# Mutational analysis of a minibinder against a cyclic nucleotide-binding domain-containing protein

The target was a cyclic nucleotide-binding domain-containing protein from Spirochaetota.

Target sequence: MSECMIDNEFLCKHSMFGGLTEDELLLIKTFLVEQEVPANTTLLKQGEPNNSVHFIVEGEVAIVRQSETNKKQSRIITTLHAGDSFGEMELIDIQRCAASVITTCATKIVTLSNRDLYKISLQNLKTYTMLILNLARDISRRLRSADEMLALAKNKTTMPSSSHPDGASSSGI

Starting minibinder, the first template: GSPSFEDFLDMSPKDFDKAFEKKLKSIEEYAKGGSEPRYRKARLEIRLLALFVIVYNAGSLSEEEKKRYMKRIREVWDEIEKQ

Here is the predicted structure of the unmutated complex.
């Protein structure tokens, strides 16, 4: 029997937990599993399904992608640190892992599984709803940031003009 | 009454937040004290709302990204209608 030692102030800083009450955070904490993981541990493997989101409390992980042409060749794409999360994309837009996630040092994480989210939804649908919608907003923000960086790179290499689409343009049906 | 999912297809961003809250409340009320089929439908509807949030809050989505998310919206919507 283990109890999650993560305080509410840490949880509230992560976007997934934004806007939740203390009682809702207490409910979520009953499902969080805290663990310390040694360096060089594979937490998610490219090409395999994932059923959990993980939050880094302390330490570091690398996002590693295996080459399609040489499966023995791998590259570190980026690293994630305390306050970051991973594995959330598969909870909304079901896909297999696009990359492996491997610890680079001793790392402390907390984990929330799909099964835990399901149980939360049965106990308090509002809490589940806020978690899923906060996750969607985070994904949306990351997509917008990537688009902005691509547009800036293109403008630096060719011509200055670019279009500025309205956020209201949803008539693409 | 609460908005239908069809309303979200043509809704302006100014109207989205209020309609979203109304729809969310109706989903929660539908599922309240219910059985697994009601929770299953509610979870699908919340996932559909989450996809709409992505589309409306990521104003610089490319046309290709919009098409991909609209396809996902249609797929989830079809699953809801099977319930």
């Amino acid at each position: 029997m283990s109890e999650c030692m993560i305080d509410n102030e840490f949880l509230c800083k992560h976007s997934m937990f934004g806007g939740l009450t203390e009682d809702e955070l207490l409910l979520i904490k009953t499902f969080l599993v805290e663990q310390e993981v040694p360096a060089n541990t594979t937490l998610l493997k490219q090409g395999e399904p994932n059923n959990s989101v993980h939050f880094i409390v302390e330490g570091e992980v690398a996002i590693v992608r295996q080459s399609e042409t040489n499966k023995k060749q791998s590259r570190i794409i980026t690293t994630l640190h305390a306050g970051d999360s991973f594995g959330e994309m598969e909870l909304i837009d079901i896909q297999r892992c696009a990359a492996s996630v491997i610890t680079t040092c001793a790392t402390k994480i907390v984990t929330l599984s799909n099964r835990d989210l399901y149980k939360i939804s049965l106990q308090n649908l509002k809490t589940y709803t806020m978690l899923i919608l906060n996750l969607a907003r985070d994904i949306s923000r990351r997509l917008r940031s990537a688009d902005e960086m691509l547009a800036l790179a293109k403008n630096k290499t060719t011509m200055p003009s670019s279009s500025h689409p309205d956020g209201a343009s949803s008539s693409g049906i | 009454g609460s908005p239908s999912f069809e309303d979200f297809l043509d809704m302006s961003p100014k109207d989205f937040d209020k309609a979203f809250e109304k729809k969310l409340k109706s989903i929660e009320e539908y599922a309240k004290g219910g059985s697994e089929p009601r929770y299953r439908k509610a979870r699908l509807e919340i996932r559909l709302l989450a996809l709409f949030v992505i589309v409306y809050n990521a104003g610089s989505l490319s046309e290709e990204e919009k098409k991909r998310y609209m396809k996902r919206i249609r797929e989830v919507w079809d699953e809801i209608e099977k319930q």

All structures and effects described here were computed predictions, unconfirmed by experiment.

## D7E, E21P and E28F

Judged against the template, D7E, E21P and E28F together conferred improved predicted binding. In binder helix 2, Glu28 had only grazed the target's Thr129, whereas Phe28 lay against Leu125, Lys126 and Thr129. The ring plausibly covered their nonpolar portions better than a carboxylate could. Binder positions 7 and 21 made no lasting target contact before or after, although this mutant did not isolate E28F. All three mutations entered the template.

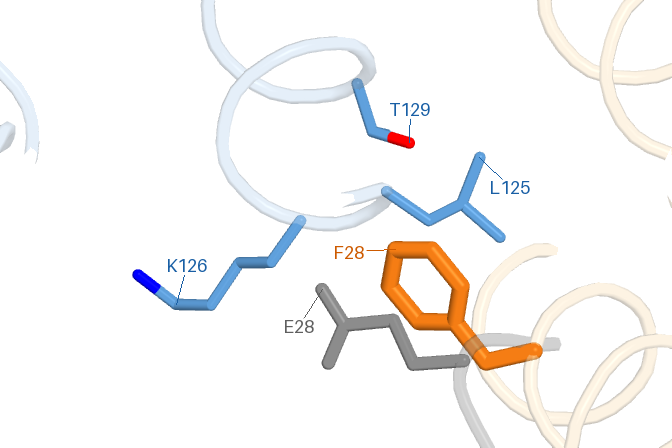
E28F beside target Leu125, Lys126 and Thr129, with the old side chain in gray, the new one in orange and target residues in blue. These views use one predicted model apiece and draw its polar contacts as dashes; a bond that most other predictions lack is treated as absent in the text.

## R47Y

The R47Y mutant was predicted to be a far worse binder than the template. Arg47, in binder helix 3, had formed a hydrogen bond to the backbone of the target's Leu91, and with tyrosine the binder could not be placed reliably. A rigid phenol probably could not reproduce the reach and bonding geometry of arginine. Arg47 was retained.

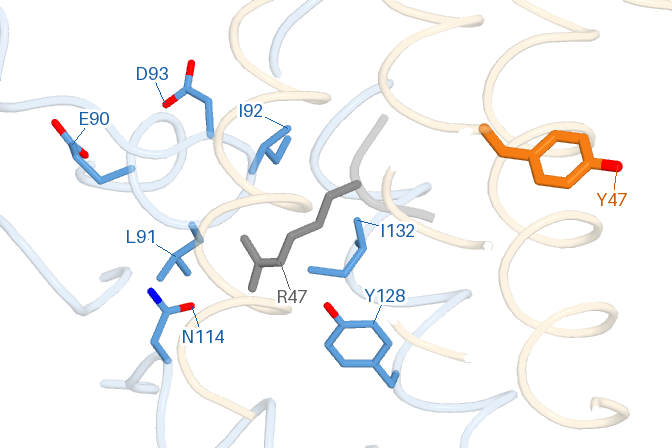
R47Y overlaid on the template's pose, with target Glu90, Leu91, Ile92, Asp93, Asn114, Tyr128 and Ile132.

## F20T

Modelling of F20T indicated severely impaired binding. Phe20, in binder helix 2, had rested on the target's Leu133, while the mutant adopted no convincing bound arrangement. The short, polar threonine was presumably unable to cover that leucine, and the mutation was discarded.

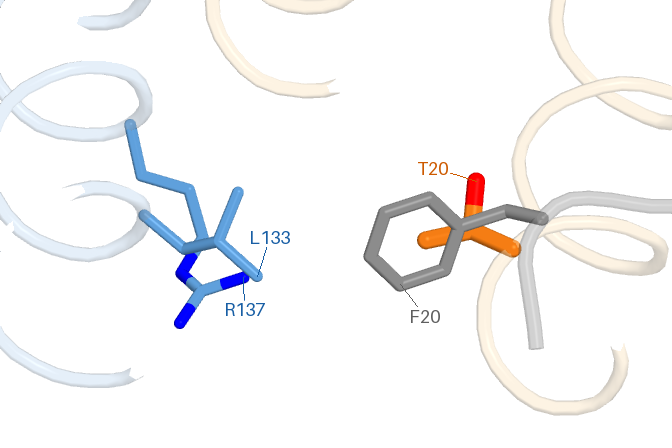
F20T with target Leu133 and Arg137.

## E65T

Relative to the template, E65T conferred greatly improved predicted binding. Glu65, in binder helix 4, had held its negative charge close to that of the target's Asp147. The neutral Thr65 merely brushed the target's Leu143, so the gain more likely came from relief of repulsion than from new packing. This mutant became the template.

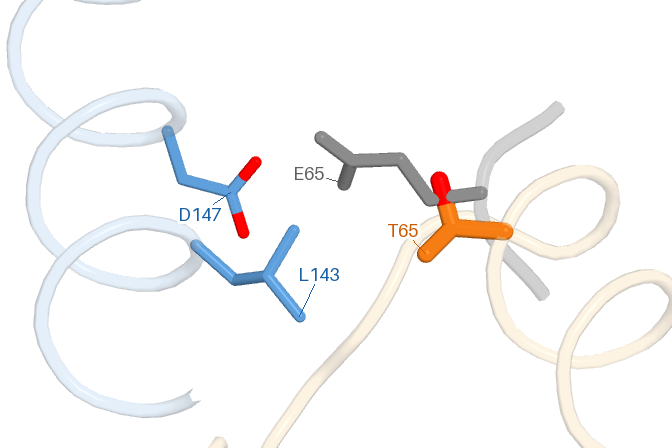
E65T with target Leu143 and Asp147.

## L24R, L51K and R68M

The mutant combining L24R, L51K and R68M was expected to bind far more weakly than the template. Binder Leu24 had lightly touched the target's Thr129 and Leu133, and binder Leu51 had packed against Ile92. Arg68, in binder helix 4, had formed a salt bridge with the target's Asp93 and a hydrogen bond with Gln95. No dependable complex emerged. Placing charges against nonpolar surface and removing an ion pair could each have contributed, and none of the mutations was kept.

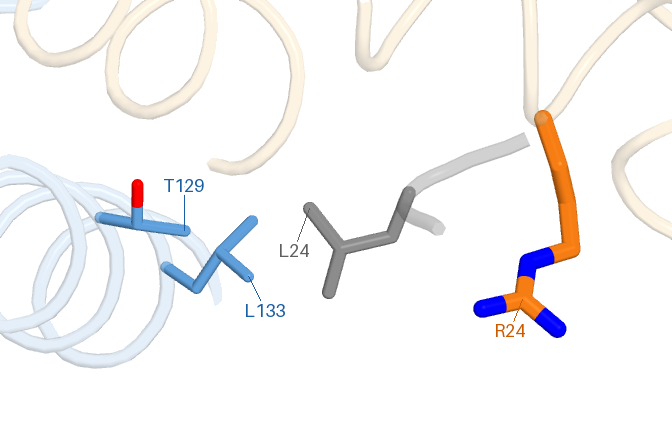
L24R overlaid on the template's pose, with target Thr129 and Leu133.

## E36V, R47T and L51F

For E36V, R47T and L51F, all in binder helix 3, the prediction was strongly impaired binding. In the current template, binder Arg47 formed hydrogen bonds to the target's Asn114 and Tyr128 as well as the Leu91 backbone. Binder Leu51 rested on target Ile92, and binder Glu36 skimmed target Tyr118 and Leu122. The mutant's placement was uncertain. Threonine was probably too short to sustain the arginine's bonds, although crowding by Phe51 or an effect of Val36 could not be excluded. The template stood.

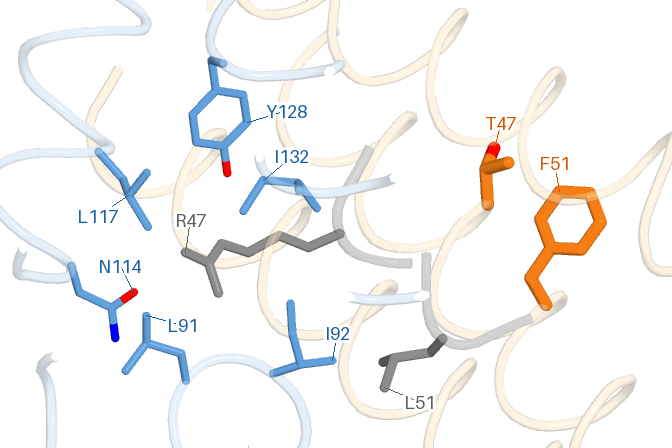
R47T and L51F overlaid on the template's pose, with target Leu91, Ile92, Asn114, Leu117, Tyr128 and Ile132.

## F28L

Compared with the template, F28L conferred diminished predicted binding. Binder Leu28 still packed against the target's Leu125 but lost the contacts that phenylalanine had made with Lys126 and Thr129. Hydrophobicity alone thus seemed insufficient to span this patch, and Phe28 was retained.

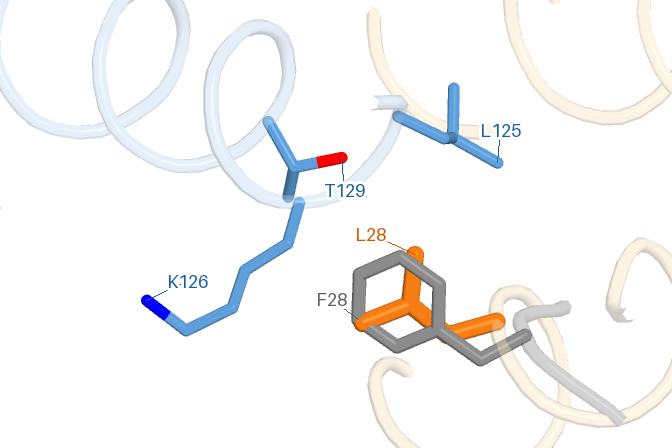
F28L with target Leu125, Lys126 and Thr129.

## L61Y

The L61Y mutant was modelled as a worse binder than the template and was set aside. From the loop between binder helices 3 and 4, both leucine and tyrosine lay against the target's Leu143, so the contacts did not explain the loss.

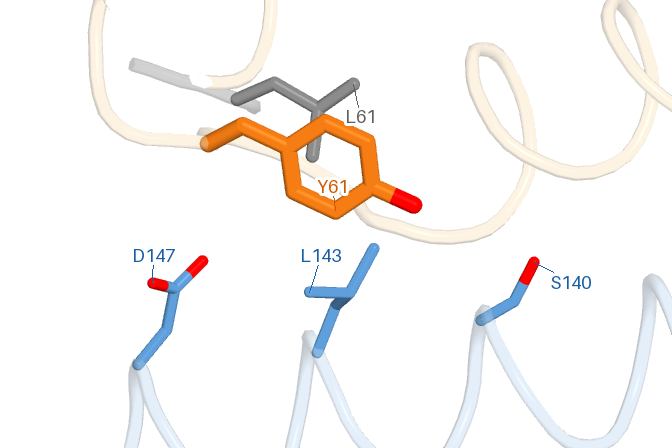
L61Y with target Ser140, Leu143 and Asp147.

## F28I

The computed result for F28I was impaired binding. Where binder Phe28 had covered the target's Leu125, Lys126 and Thr129, isoleucine made only glancing contact with Thr129. Elsewhere, binder Arg72 lost its packing against the target's Asp93. As with leucine, a smaller aliphatic side chain apparently lacked the reach of the ring, and the template was unchanged.

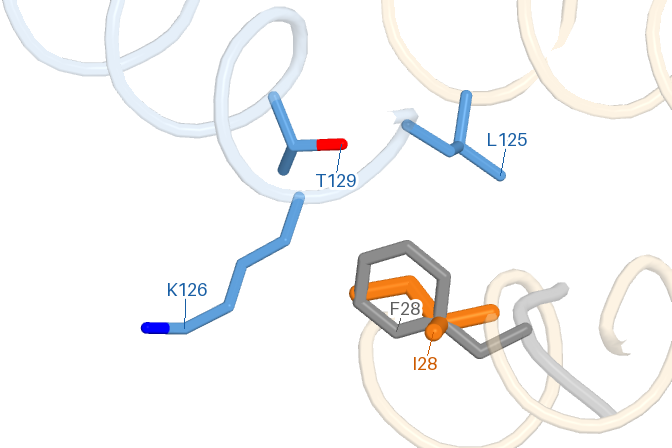
F28I with target Leu125, Lys126 and Thr129.

## A58S

Judged against the template, A58S conferred essentially no change in predicted binding. In binder helix 3, alanine and serine both sat against the target's Ser140 and Leu143. The site appeared to accommodate a small hydroxyl group without benefiting from it, and Ala58 was kept.

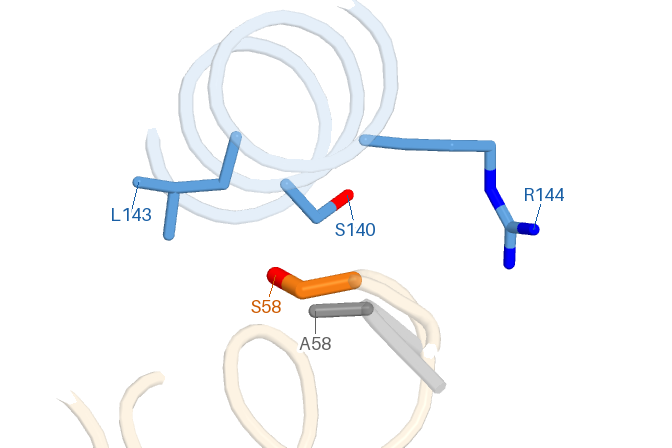
A58S with target Ser140, Leu143 and Arg144.

## E36L, I46L and L61I

The mutant carrying E36L, I46L and L61I was predicted to be a much poorer binder than the template. Ile46, in binder helix 3, had nestled among the target's Leu125, Tyr128, Thr129 and Ile132. Binder Leu61 had contacted target Leu143, while binder Glu36 had scarcely reached Tyr118 and Leu122. No trustworthy binding mode remained. Exchanging leucine and isoleucine preserves hydrophobicity but moves the branch point, which may have spoiled the fit, though the three effects could not be separated. None was carried forward.

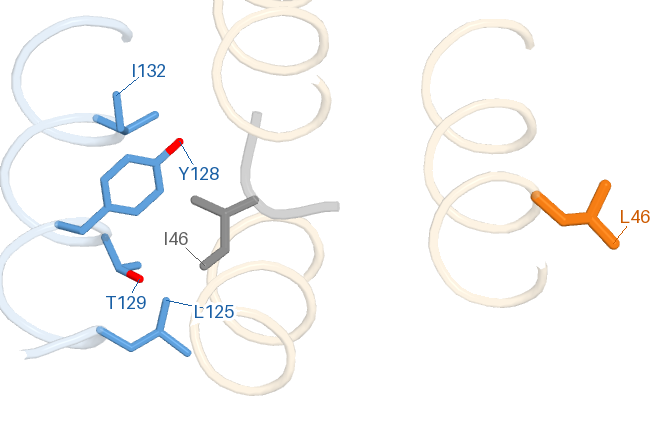
I46L overlaid on the template's pose, with target Leu125, Tyr128, Thr129 and Ile132.

## F20M, F28Y and L51R

Modelling of F20M, F28Y and L51R together gave greatly impaired binding. Binder Phe20 had covered target Leu133, Phe28 the patch around target Leu125, and Leu51 target Ile92. The mutant could not be positioned with confidence. A charged arginine facing isoleucine was a plausible cause, echoing the mutant that contained L51K, but either phenylalanine replacement might also have mattered. The template was retained.

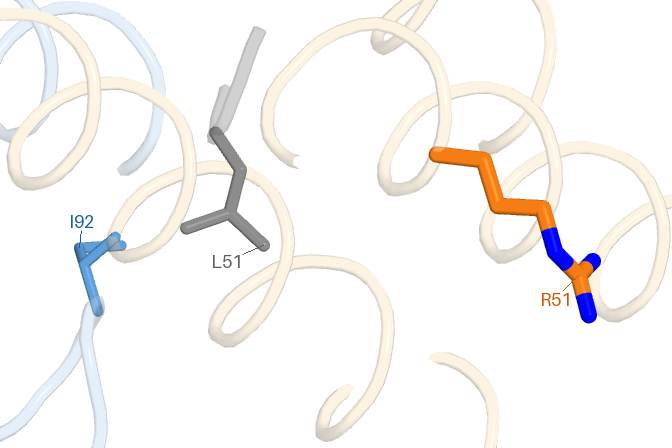
L51R overlaid on the template's pose, with target Ile92.

## I54L, R68N and Y69I

Relative to the template, I54L, R68N and Y69I conferred sharply diminished predicted binding. Ile54, in binder helix 3, had bridged the target's Ile92, Ala136 and Ile139, whereas Leu54 reached only Ile139. In binder helix 4, Asn68 lost the arginine's salt bridge to target Asp93 and hydrogen bond to Gln95, and just grazed Ile94. Binder Ile69 lost the tyrosine's hydrogen bond to target Asp93 and its packing against Asp93 and Leu143, making only faint contact with Ile94 and Leu143.

Unmutated binder residues were also affected. Arg47 lost its bond to the target's Leu91 backbone, and Leu51 and Val53 no longer packed against target Ile92 and Ala136, respectively. This suggested a broad loosening of the interface that could not be assigned to one mutation, and all three were discarded.

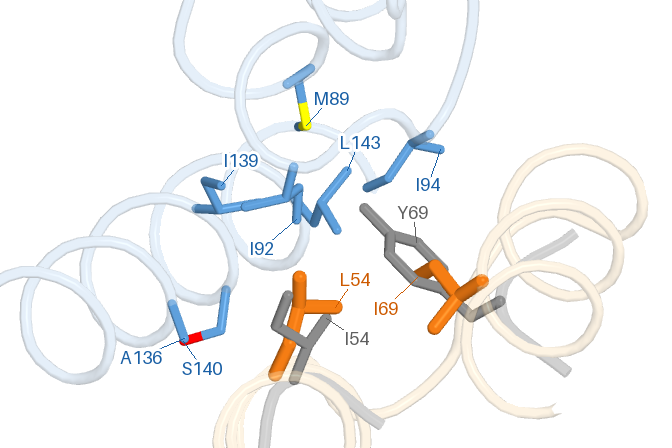
I54L and Y69I with target Met89, Ile92, Ile94, Ala136, Ile139, Ser140 and Leu143.

## N57D

The N57D mutant was expected to be about as good a binder as the template. In binder helix 3, Asp57 kept the asparagine's backbone hydrogen bond with the target's Arg144 and added a salt bridge to it, along with a hydrogen bond and packing to Ser140. The extra contacts brought no clear gain, perhaps because stripping water from a carboxylate offset them. Asn57 remained.

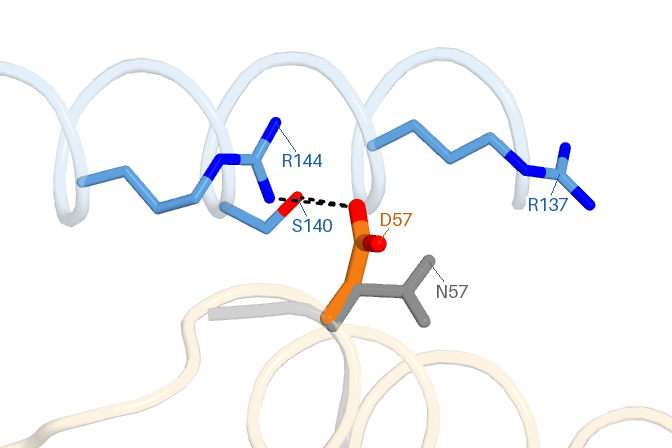
N57D with target Arg137, Ser140 and Arg144.

## V53I

For V53I, the prediction was essentially unaltered binding. Both side chains, projecting from binder helix 3, rested on the target's Ala136. The additional carbon found no new partner, and the mutation was not adopted.

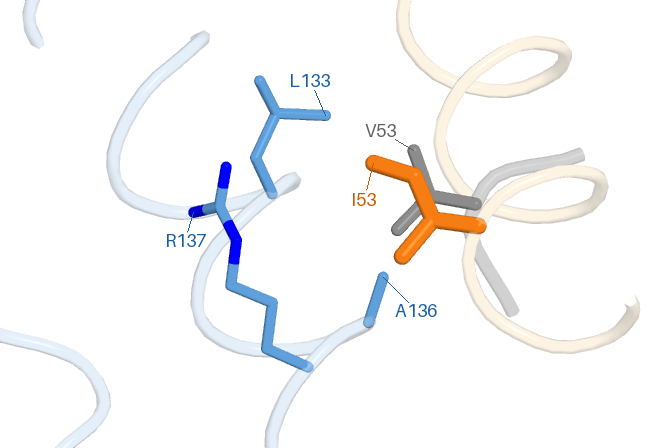
V53I with target Leu133, Ala136 and Arg137.

## F28L, A31M and A58V

Compared with the template, F28L, A31M and A58V conferred greatly diminished predicted binding. Binder Leu28 gave up the ring's packing against target Leu125, Lys126 and Thr129, keeping only a light touch on Thr129. Met31, in binder helix 2, packed against target Leu125, which alanine had hardly reached, and binder Val58 kept the contacts with target Ser140 and Leu143. F28L alone had cost less, so the added bulk at position 31 or 58 may have deepened the loss. The template stood.

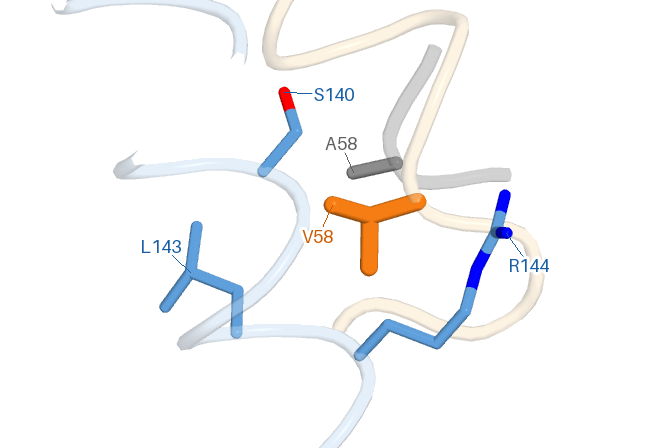
A58V with target Ser140, Leu143 and Arg144.

## V53T

The V53T mutant was computed to bind about as well as the template. Binder Thr53, similar in shape to valine, preserved the packing against the target's Ala136, suggesting that this position tolerated some polarity. Val53 was kept.

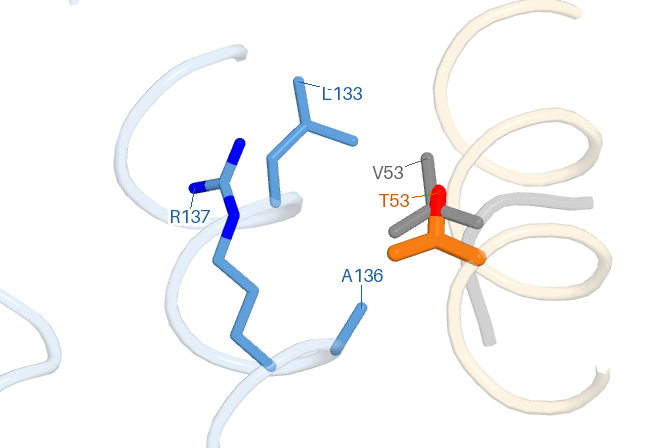
V53T with target Leu133, Ala136 and Arg137.

## The design carrying D7E, E21P, E28F and E65T

The best design overall combined D7E, E21P, E28F and E65T. It was predicted to bind far better than the starting minibinder, through a confidently modelled interface.

Final sequence: GSPSFEEFLDMSPKDFDKAFPKKLKSIFEYAKGGSEPRYRKARLEIRLLALFVIVYNAGSLSEETKKRYMKRIREVWDEIEKQ

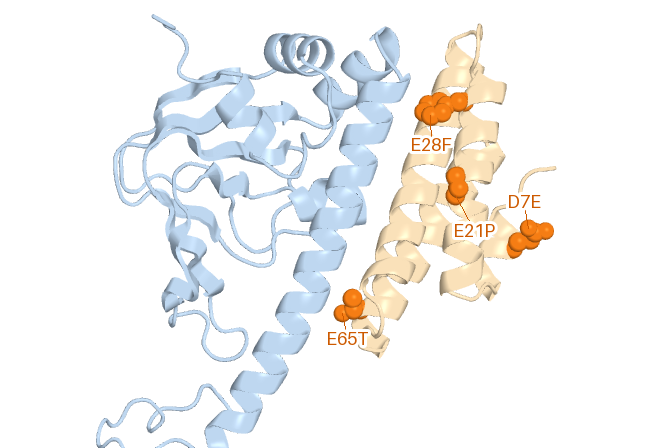
The whole final complex, with the target in pale blue, the binder in pale orange and the side chains changed by D7E, E21P, E28F and E65T as orange spheres.

The predictions favored close nonpolar coverage of the target's helical surface from Leu125 to Leu143. On the binder, phenylalanine outperformed threonine at position 20 and both leucine and isoleucine at position 28, while leucine outperformed tyrosine at position 61. Binder Ile46, Leu51 and Ile54 supplied further packing, the latter two reaching target Ile92, although they were mutated only in combinations.

The favored polar contacts came from long binder side chains. Arg47 bonded to the target's Leu91 backbone, Asn114 and Tyr128, while binder Arg68, Tyr69 and Arg72 engaged the target's stretch from Ile92 to Gln95. Neutral threonine was strongly preferred to glutamate at binder position 65, whereas positions 53, 57 and 58 accepted conservative single mutations without clear gain. The predictions argued against a negative charge near the target's Asp147, smaller replacements for the two contacting phenylalanines and the loss of binder Arg47. Less directly, they disfavored a positive charge facing target Ile92, altered branching in the packed aliphatic residues and removal of the bonds to target Asp93.